The target is the cold shock-like protein CspA from Pseudomonadota: MTTSTQTGTVKFFNATKGFGFIAPQDGSKDVFVHISAVERAGLGTLNENQKVSFDTERGDNGKISATNLKAL

The starting binder is a nanobody: QVQLVESGGGLVQPGGSLRLSCAASGFTVSTNDMGWFRQDPGKEREFVAALFSDGGSTAYADSVKGRFTISRDNAKNTLYLQMNNPKPEDTAVYYCARLGITYDGGPAQLDEYWGQGTQVTVSS

Predicted starting complex, target first:
């Protein structure tokens, strides 16, 4: 199975609002993450400064979001 | 139509203070998640602060915690960023943003809208 994978650090995650941002390790633009992706990964939540691996996906509006999250 | 107009940028001395304003029209600030981002010359945009509609909870980037404060004035439909003790590394164009989420038949995605930006320069 082949996936596009990056690593990064959670800048914030607001579980009540259901979203946050991840700062990619390579210094590229912060990546949006929704709580649905966190739940699909089997993670309860994300914590500020937590290290994660993730893939990116492009939505119908052309925006990029994190998917296939894994805690590191 | 949605408009965000930033103002209040300029030159500030290290250790001073500056307040940025973001006047919103076409939507209500208090019922939307709002944020400030900044872009250094030659770098990608980075998150600075968010103010959430769920009772005013906030988030801050580590680099600004304890120095910057995000707030809003609901009567003026305006978002603020109070910048205390700015440092030369805070020099950037600061952008106000509305942080929307779309669920248009797929995974939830950010549906952001940006202002034009305001330049903040912290002298060294």
């Amino acid at each position: 199975m082949t996936t596009s994978t990056q690593t990064g650090t959670v800048k914030f995650f607001n579980a009540t609002k259901g979203f946050g941002f991840i700062a990619p390790q390579d210094g590229s633009k912060d990546v949006f993450v929704h709580i649905s992706a966190v739940e699909r990964a089997g993670l309860g939540t994300l914590n500020e400064n937590q290290k994660v691996s993730f893939d990116t996906e492009r939505g119908d509006n052309g925006k990029i979001s994190a998917t296939n999250l894994k805690a590191l | 139509q949605v408009q965000l107009v930033e103002s209040g940028g300029g030159l500030v001395q290290p250790g001073g203070s500056l307040r940025l304003s973001c006047a919103a029209s076409g939507f209500t600030v208090s019922t939307n998640d709002m944020g400030w981002f900044r872009q250094d010359p030659g770098k990608e945009r980075e998150f600075v602060a968010a103010l959430f509609s769920d009772g005013g909870s906030t988030a801050y980037a580590d680099s600004v915690k304890g120095r910057f404060t995000i707030s809003r004035d609901n009567a003026k439909n305006t978002l603020y960023l109070q910048m205390n003790n700015p440092k030369p590394e805070d020099t950037a164009v600061y952008y106000c943003a509305r942080l929307g989420i779309t669920y248009d038949g797929g995974p939830a995605q950010l549906d952001e809208y940006w202002g034009q930006g305001t330049q903040v320069t912290v002298s060294s």

The site centers on the target's strands, where Phe12, Phe19, Phe21, Phe32 and His34 form an aromatic face bordered by charged residues such as Lys17, Glu57 and Lys63. The binder meets it with its CDR loops and part of its framework. Numbering runs sequentially along each chain rather than by an antibody scheme.

All structures and binding effects described here are computed, not measured. Each variant is made from the current lead, initially the starting binder, and compared with it. Substitutions are always in the binder and carry forward only when a variant takes the lead.

## Tyrosines in CDR1 and CDR3

What's the binding verdict on Asp33Tyr with Ile101Tyr? Unfavorable: weaker binding is predicted. In the lead, Asp33 forms a salt bridge with target Lys17, and Ile101 rests on target Phe19 and Phe32. The variant has no reliable modelled placement, so lost charge pairing and crowding are only possible explanations.

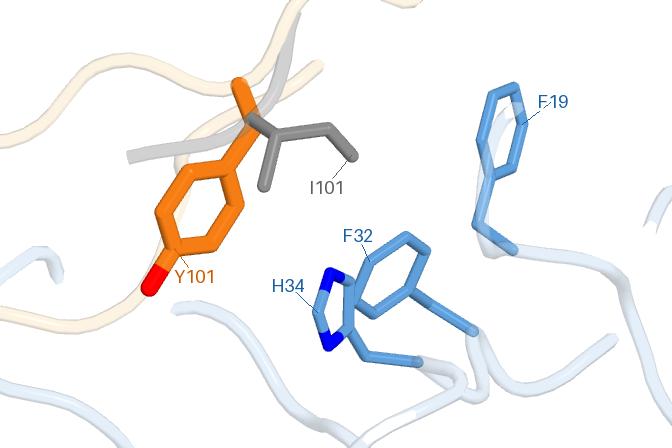
Ile101Tyr, overlaid on the earlier pose, near Phe19, Phe32 and His34, with the old side chain gray, the new one orange and target residues blue. These views use one predicted model apiece and draw its polar contacts as dashes; only those that persist from model to model count as bonds in the text.

## Two sites in CDR2

Do Asp54Gln and Ala59Trp disrupt association with the target? Yes, association is predicted to suffer. Asp54 lies against target Lys17 and Ala59 against target Phe12. Tryptophan may be too large for an alanine's space, but the variant's pose is too uncertain to tell.

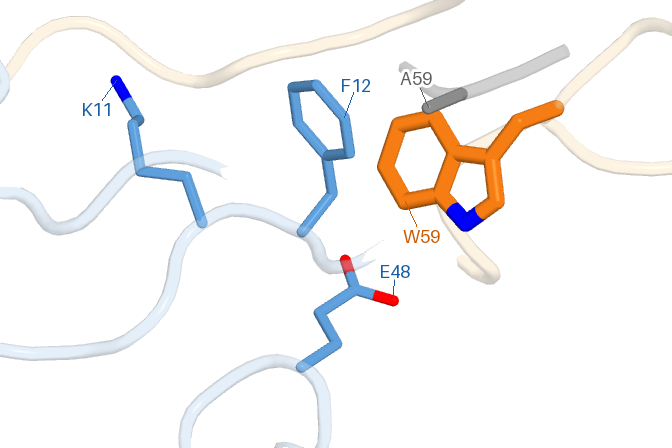
Ala59Trp near target Lys11, Phe12 and Glu48.

## The middle of CDR3

How do Asp104Glu and Pro107Tyr alter the interaction? They leave it about the same in the prediction, and the lead stands. Glu104 keeps a negative charge near target Asp60, so any repulsion remains. Tyr107 gives up proline's contact with target Glu57 and only grazes target Arg40.

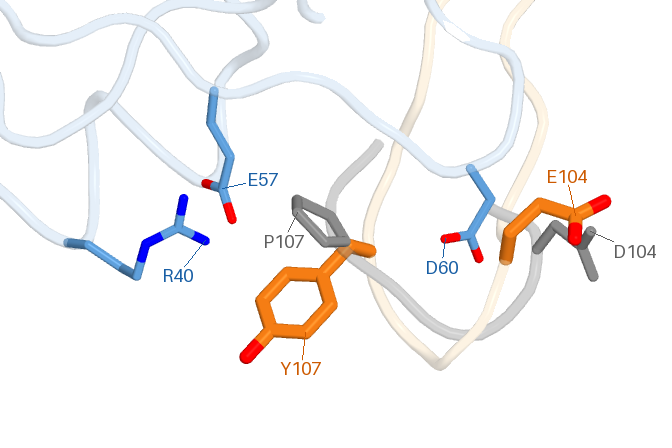
Asp104Glu and Pro107Tyr with target Arg40, Glu57 and Asp60.

## A histidine and an isoleucine

Could Asp54His with Leu110Ile weaken the interaction? Yes, weakening is predicted. Leu110 nestles against target Phe21 and Phe32, and isoleucine, branching nearer the backbone, may fit them less well. Histidine also removes the negative charge beside target Lys17. No dependable pose emerges to test either idea.

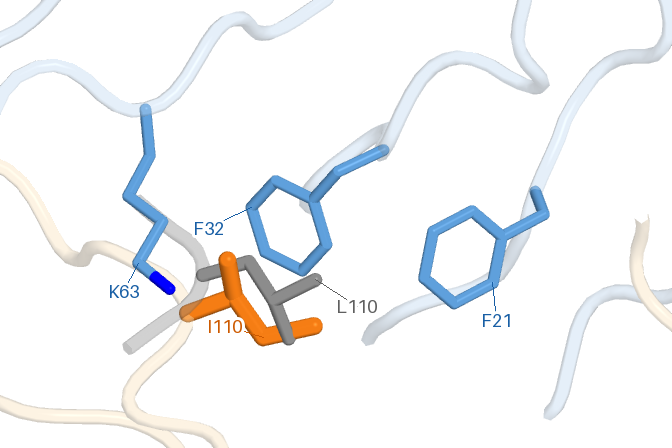
Leu110Ile beside target Phe21, Phe32 and Lys63.

## Moving a ring along CDR2

What's the verdict on Phe52Ile, Ser53Phe and Asp111Gly? Unfavorable: the model expects weaker binding and settles on no clear pose. In the lead, Phe52 covers target Phe12, Asn14, Lys17 and Phe19, Ser53 hydrogen-bonds to Lys17, and Asp111 has no stable contact. Losing the ring or the hydroxyl could each be costly.

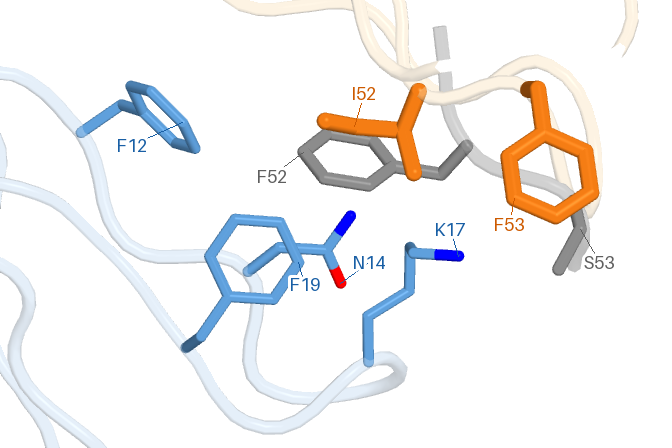
Phe52Ile and Ser53Phe among target Phe12, Asn14, Lys17 and Phe19.

## Two small residues

Do Ser57Gly and Pro107Ser disrupt association? No, predicted association is essentially unaffected, and neither is kept. Ser57's faint touch on target Asn14 and Pro107's contact with target Glu57 both disappear, suggesting that they contribute little to this lead.

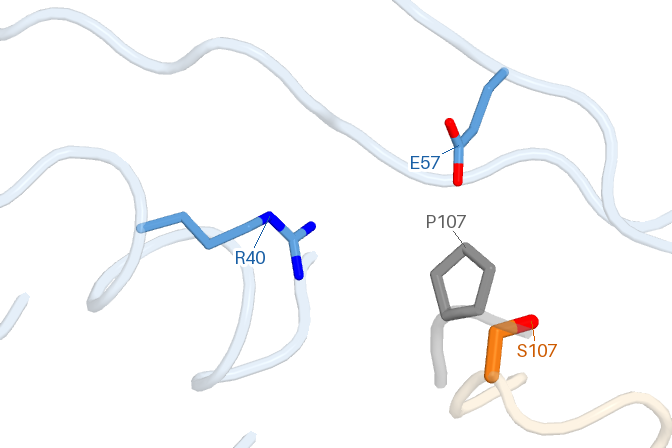
Pro107Ser near target Arg40 and Glu57.

## Trading ring and amide in CDR3

How do Tyr103Gln and Gln109Trp alter the interaction? The predicted interaction is diminished. In the lead, Tyr103 brushes target His34, and Gln109 hydrogen-bonds to the backbone of target Gly59. The variant cannot be placed with confidence, so it is unclear which substitution is responsible.

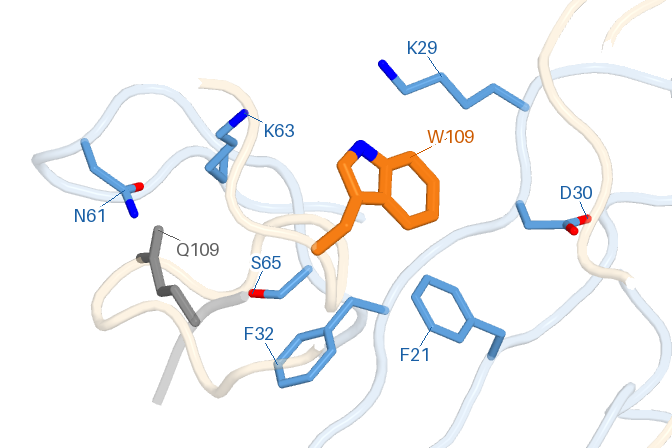
Gln109Trp, overlaid on the earlier pose, with target Phe21, Lys29, Asp30, Phe32, Asn61, Lys63 and Ser65.

## Three sites along CDR3

Could Ile101Val, Pro107Arg and Gln109Trp weaken the interaction? Unlikely; they are predicted to strengthen it greatly, and this variant becomes the current lead.

Trp109 trades glutamine's hydrogen bond for broad packing over target Glu57, Arg58, Gly59, Asn61, Lys63, Ile64 and Ser65. Arg107 forms a salt bridge with Glu57 and lies against target Arg40 despite their like charges. Val101 shifts from the target's phenylalanines to His34. Binder Ala108 and Leu110 also gain backbone hydrogen bonds to Ser65 and Lys63, respectively.

The loop appears better seated as a whole, and no single substitution can claim the credit. Trp109 also appears in the previous variant, so its surroundings evidently matter.

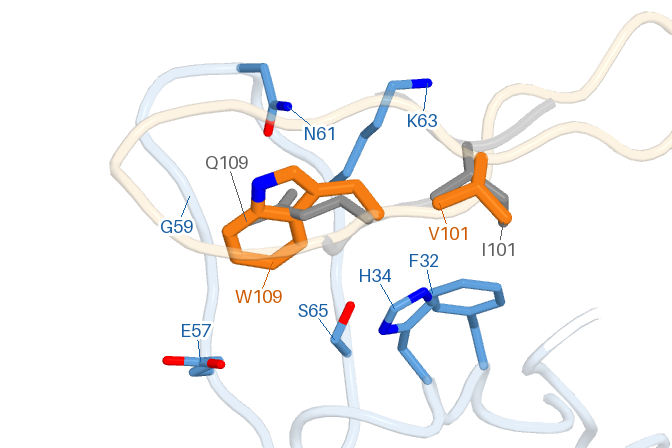
Gln109Trp and Ile101Val with target Phe32, His34, Glu57, Gly59, Asn61, Lys63 and Ser65.

## An arginine in, an arginine out

What's the verdict on Ser53Arg with Arg107Asn? Unfavorable: much weaker binding is predicted. Arg53 replaces a hydrogen bond to target Lys17 with a nearby like charge. Asn107 hydrogen-bonds to target Arg40 and Glu57 but cannot form the salt bridge. Both changes plausibly worsen the electrostatic match.

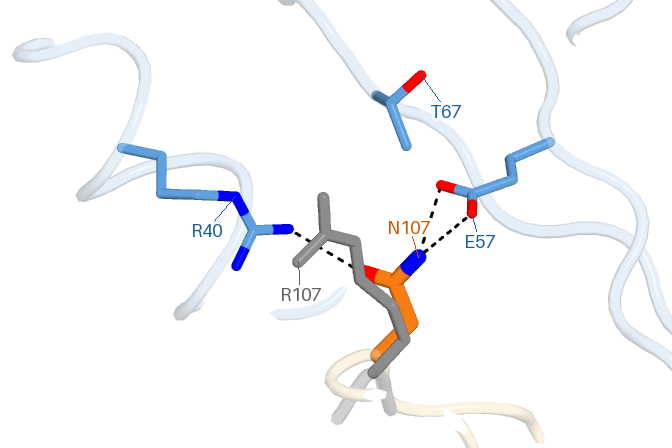
Arg107Asn with target Arg40, Glu57 and Thr67.

## Three charged side chains

Do Ser53Asp, Arg107Lys and Asp111Glu disrupt association? Yes, the prediction is for poorer association. Asp53 gains a salt bridge with target Lys17, Lys107 keeps the one with target Glu57, and Glu111, like Asp111, only skims target Lys63. However, position 107 loses contact with target Arg40, Ala108 loses its backbone bond, and binder Glu112 loses its salt bridge with Lys63. Charge pairing alone seems insufficient.

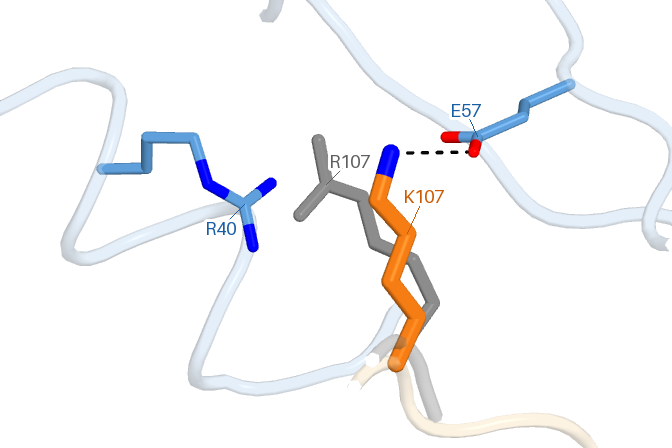
Arg107Lys with target Arg40 and Glu57.

## An acid and an amide

How do Arg107Asp and Asp111Gln alter the interaction? It is sharply diminished in the prediction. Asp107 sets a negative charge beside target Glu57, probably turning attraction into repulsion. Gln111 still just reaches target Lys63, while Ala108's backbone bond and Glu112's salt bridge are lost.

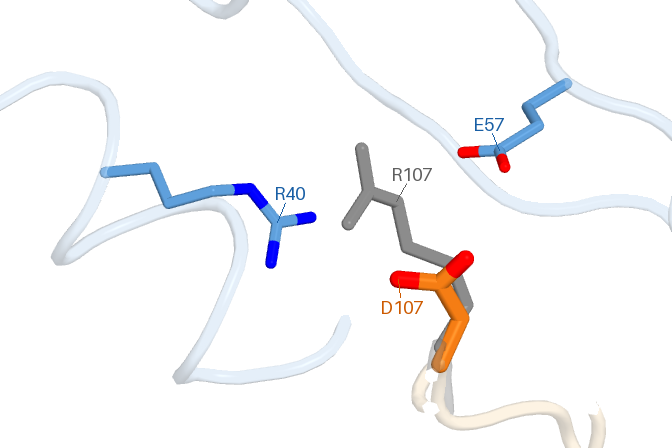
Arg107Asp with target Arg40 and Glu57.

## Two basic residues in CDR3

Could Tyr103Arg with Arg107Lys weaken the interaction? Yes, weaker binding is expected. Tyr103 packs against target His34 in this lead, whereas arginine hardly reaches it. Lys107 again pairs with target Glu57 but misses Arg40, and Ala108's backbone bond again disappears. Arginine's flat guanidinium group may seat position 107 better than lysine's amine.

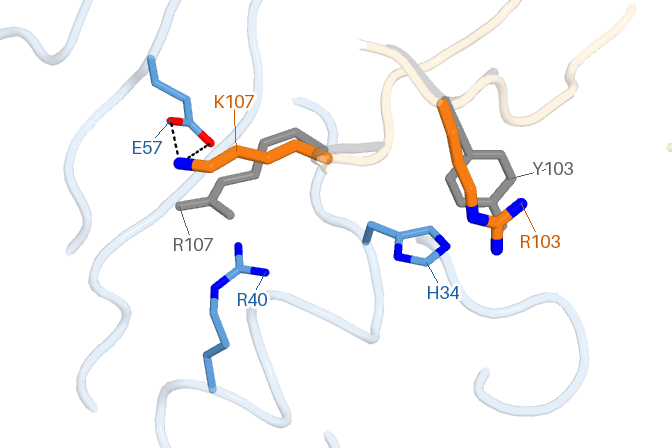
Arg107Lys and Tyr103Arg with target His34, Arg40 and Glu57.

## A tryptophan and a valine

What's the verdict on Tyr103Trp with Glu112Val? Favorable: stronger binding is predicted, and this variant takes the lead. Trp103 keeps the contact with target His34, offering it a larger ring. Val112 makes no lasting contact, but binder Asp111 takes over the salt bridge with target Lys63. Binder Phe47 and Val101 also reach target Phe21 and Phe32, respectively, so the gain may reflect closer packing across the aromatic face.

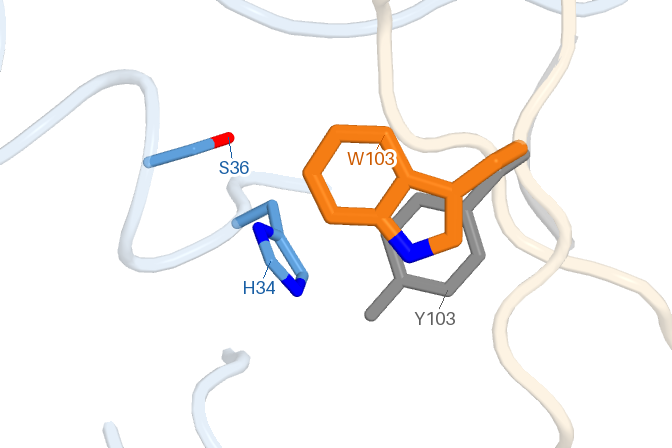
Tyr103Trp near target His34 and Ser36.

## A glycine and a leucine

Do Ser53Gly and Trp109Leu disrupt association? Yes, and the predicted loss is large. Gly53 cannot make serine's hydrogen bond to target Lys17. Leu109 touches only Gly59 of the target stretch that tryptophan covers, and Arg107 loses contact with target Arg40. That shallow surface seems to suit a broad ring, although the lost hydrogen bond may contribute.

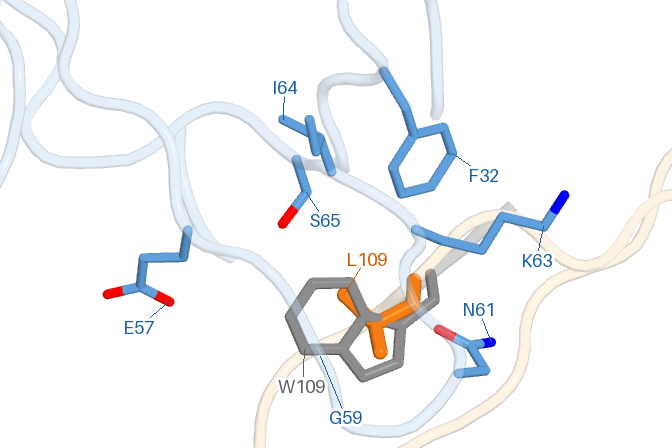
Trp109Leu with target Phe32, Glu57, Gly59, Asn61, Lys63, Ile64 and Ser65.

## Positions 102, 107 and 108

How do Thr102Asp, Arg107Ser and Ala108Gly alter the interaction? The predicted interaction is greatly diminished. Asp102 turns a glancing contact with target Lys63 into a salt bridge, but Ser107 scarcely reaches target Glu57. Gly108 loses alanine's packing on target His34 and the backbone bond to target Ser65. Glycine retains the atoms for that bond, so its flexibility may be loosening the loop.

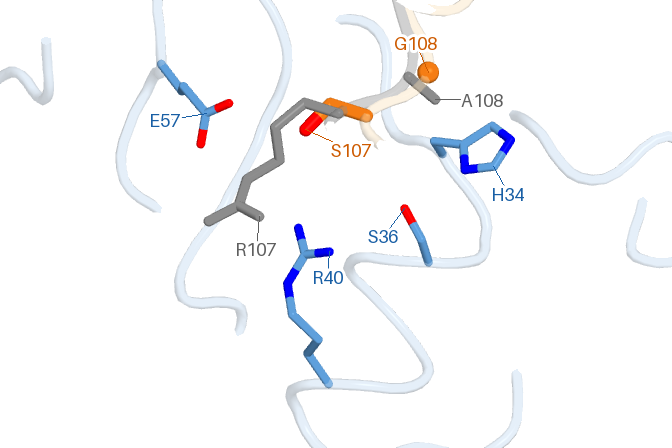
Ala108Gly and Arg107Ser with target His34, Ser36, Arg40 and Glu57.

## Early in CDR3

Could Gly100Ser with Thr102Ile weaken the interaction? Unlikely; the pair is predicted to strengthen it and becomes the current lead. Ile102 packs against target Lys63, which threonine only grazes; lysine's hydrocarbon stem can suit a nonpolar neighbor. Binder Asp104 gains a hydrogen bond to target Asn61. Ser100, like glycine, has no steady contact, so any benefit from it is presumably indirect.

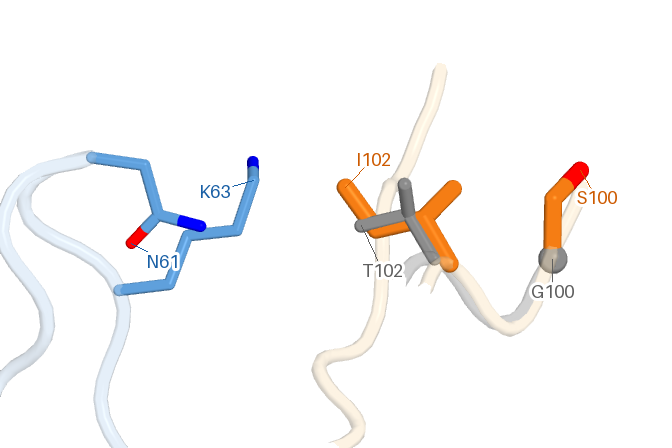
Thr102Ile and Gly100Ser with target Asn61 and Lys63.

## Two hydroxyl groups

What's the verdict on Ala59Ser with Arg107Thr? Unfavorable: predicted binding weakens. Ser59 still rests on target Phe12. Thr107 hydrogen-bonds to target Glu57, but the salt bridge and the Arg40 contact are gone, as is Asp104's bond to Asn61. A short neutral side chain seems only a partial replacement for arginine.

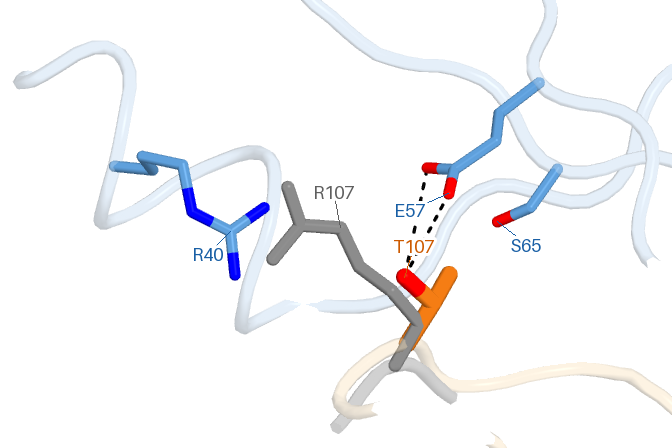
Arg107Thr with target Arg40, Glu57 and Ser65.

## Two tyrosines and a glutamate

Do Phe52Tyr, Val101Tyr and Arg107Glu disrupt association? Yes, severely in the prediction, which offers no trustworthy pose. Phe52 and Val101 both sit on the target's aromatic face in the lead, with Val101 now against Phe19, Phe32 and His34. Tyrosines might crowd that face, and Glu107 would be expected to repel target Glu57, but these remain guesses.

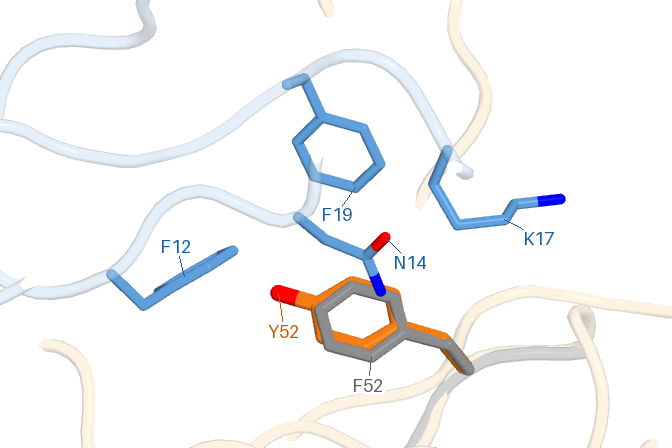
Phe52Tyr, overlaid on the earlier pose, among target Phe12, Asn14, Lys17 and Phe19.

## CDR2 together with position 108

How do Asp54Phe, Ser57Asn and Ala108Gly alter the interaction? The model predicts a large loss. In this lead, Asp54 and Ser57 both hydrogen-bond to target Asn14; Phe54 makes no stable contact, and Asn57 only brushes it. Gly108 again loses its hold on target His34 and Ser65, while Val101 leaves Phe32 and His34. Both loops appear to loosen.

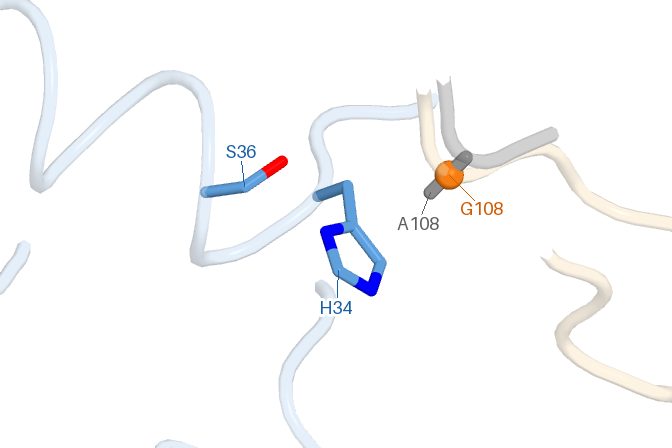
Ala108Gly near target His34 and Ser36.

## What this target wants

The best design overall carries Gly100Ser, Ile101Val, Thr102Ile, Tyr103Trp, Pro107Arg, Gln109Trp and Glu112Val, all in CDR3. It has a confidently modelled interface and is predicted to bind far better than the start.

Its sequence is: QVQLVESGGGLVQPGGSLRLSCAASGFTVSTNDMGWFRQDPGKEREFVAALFSDGGSTAYADSVKGRFTISRDNAKNTLYLQMNNPKPEDTAVYYCARLSVIWDGGRAWLDVYWGQGTQVTVSS

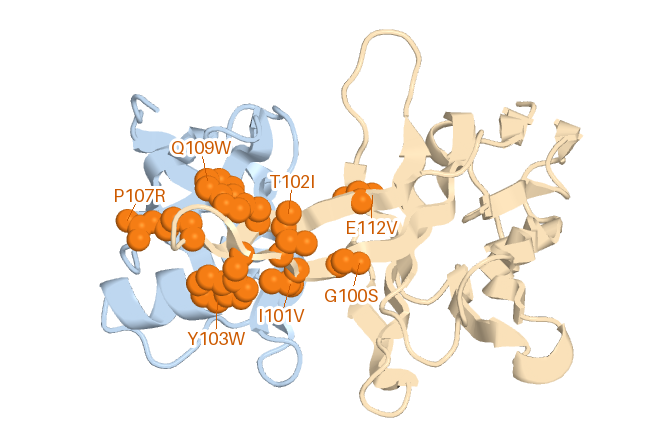
The whole final complex, with the target pale blue, the binder pale orange and side chains that differ from the start as orange spheres.

Because substitutions always come in groups, the preferences at individual positions are inferences. The predictions favor nonpolar cover for the target's aromatic face, supplied by binder Phe37, Phe47, Phe52, Ala59, Leu99, Val101 and Leu110, with Trp103 and Ala108 against target His34. Further along, they favor a broad ring at binder position 109, over the target stretch from Glu57 to Ser65, and arginine at 107, pairing with Glu57 while lying against Arg40.

Around the rim, the favored design meets target Lys17 with Asp33 and Ser53, target Asn14 with Asp54 and Ser57, and target Lys63 with nonpolar Ile102 and acidic Asp111.

The predictions disfavor variants with tyrosine at binder position 101, glycine at 108, leucine at 109, bulky residues at 53, or a replacement for Arg107, with acids there among the poorest. Here, a new salt bridge does not appear to make up for lost packing and backbone hydrogen bonds.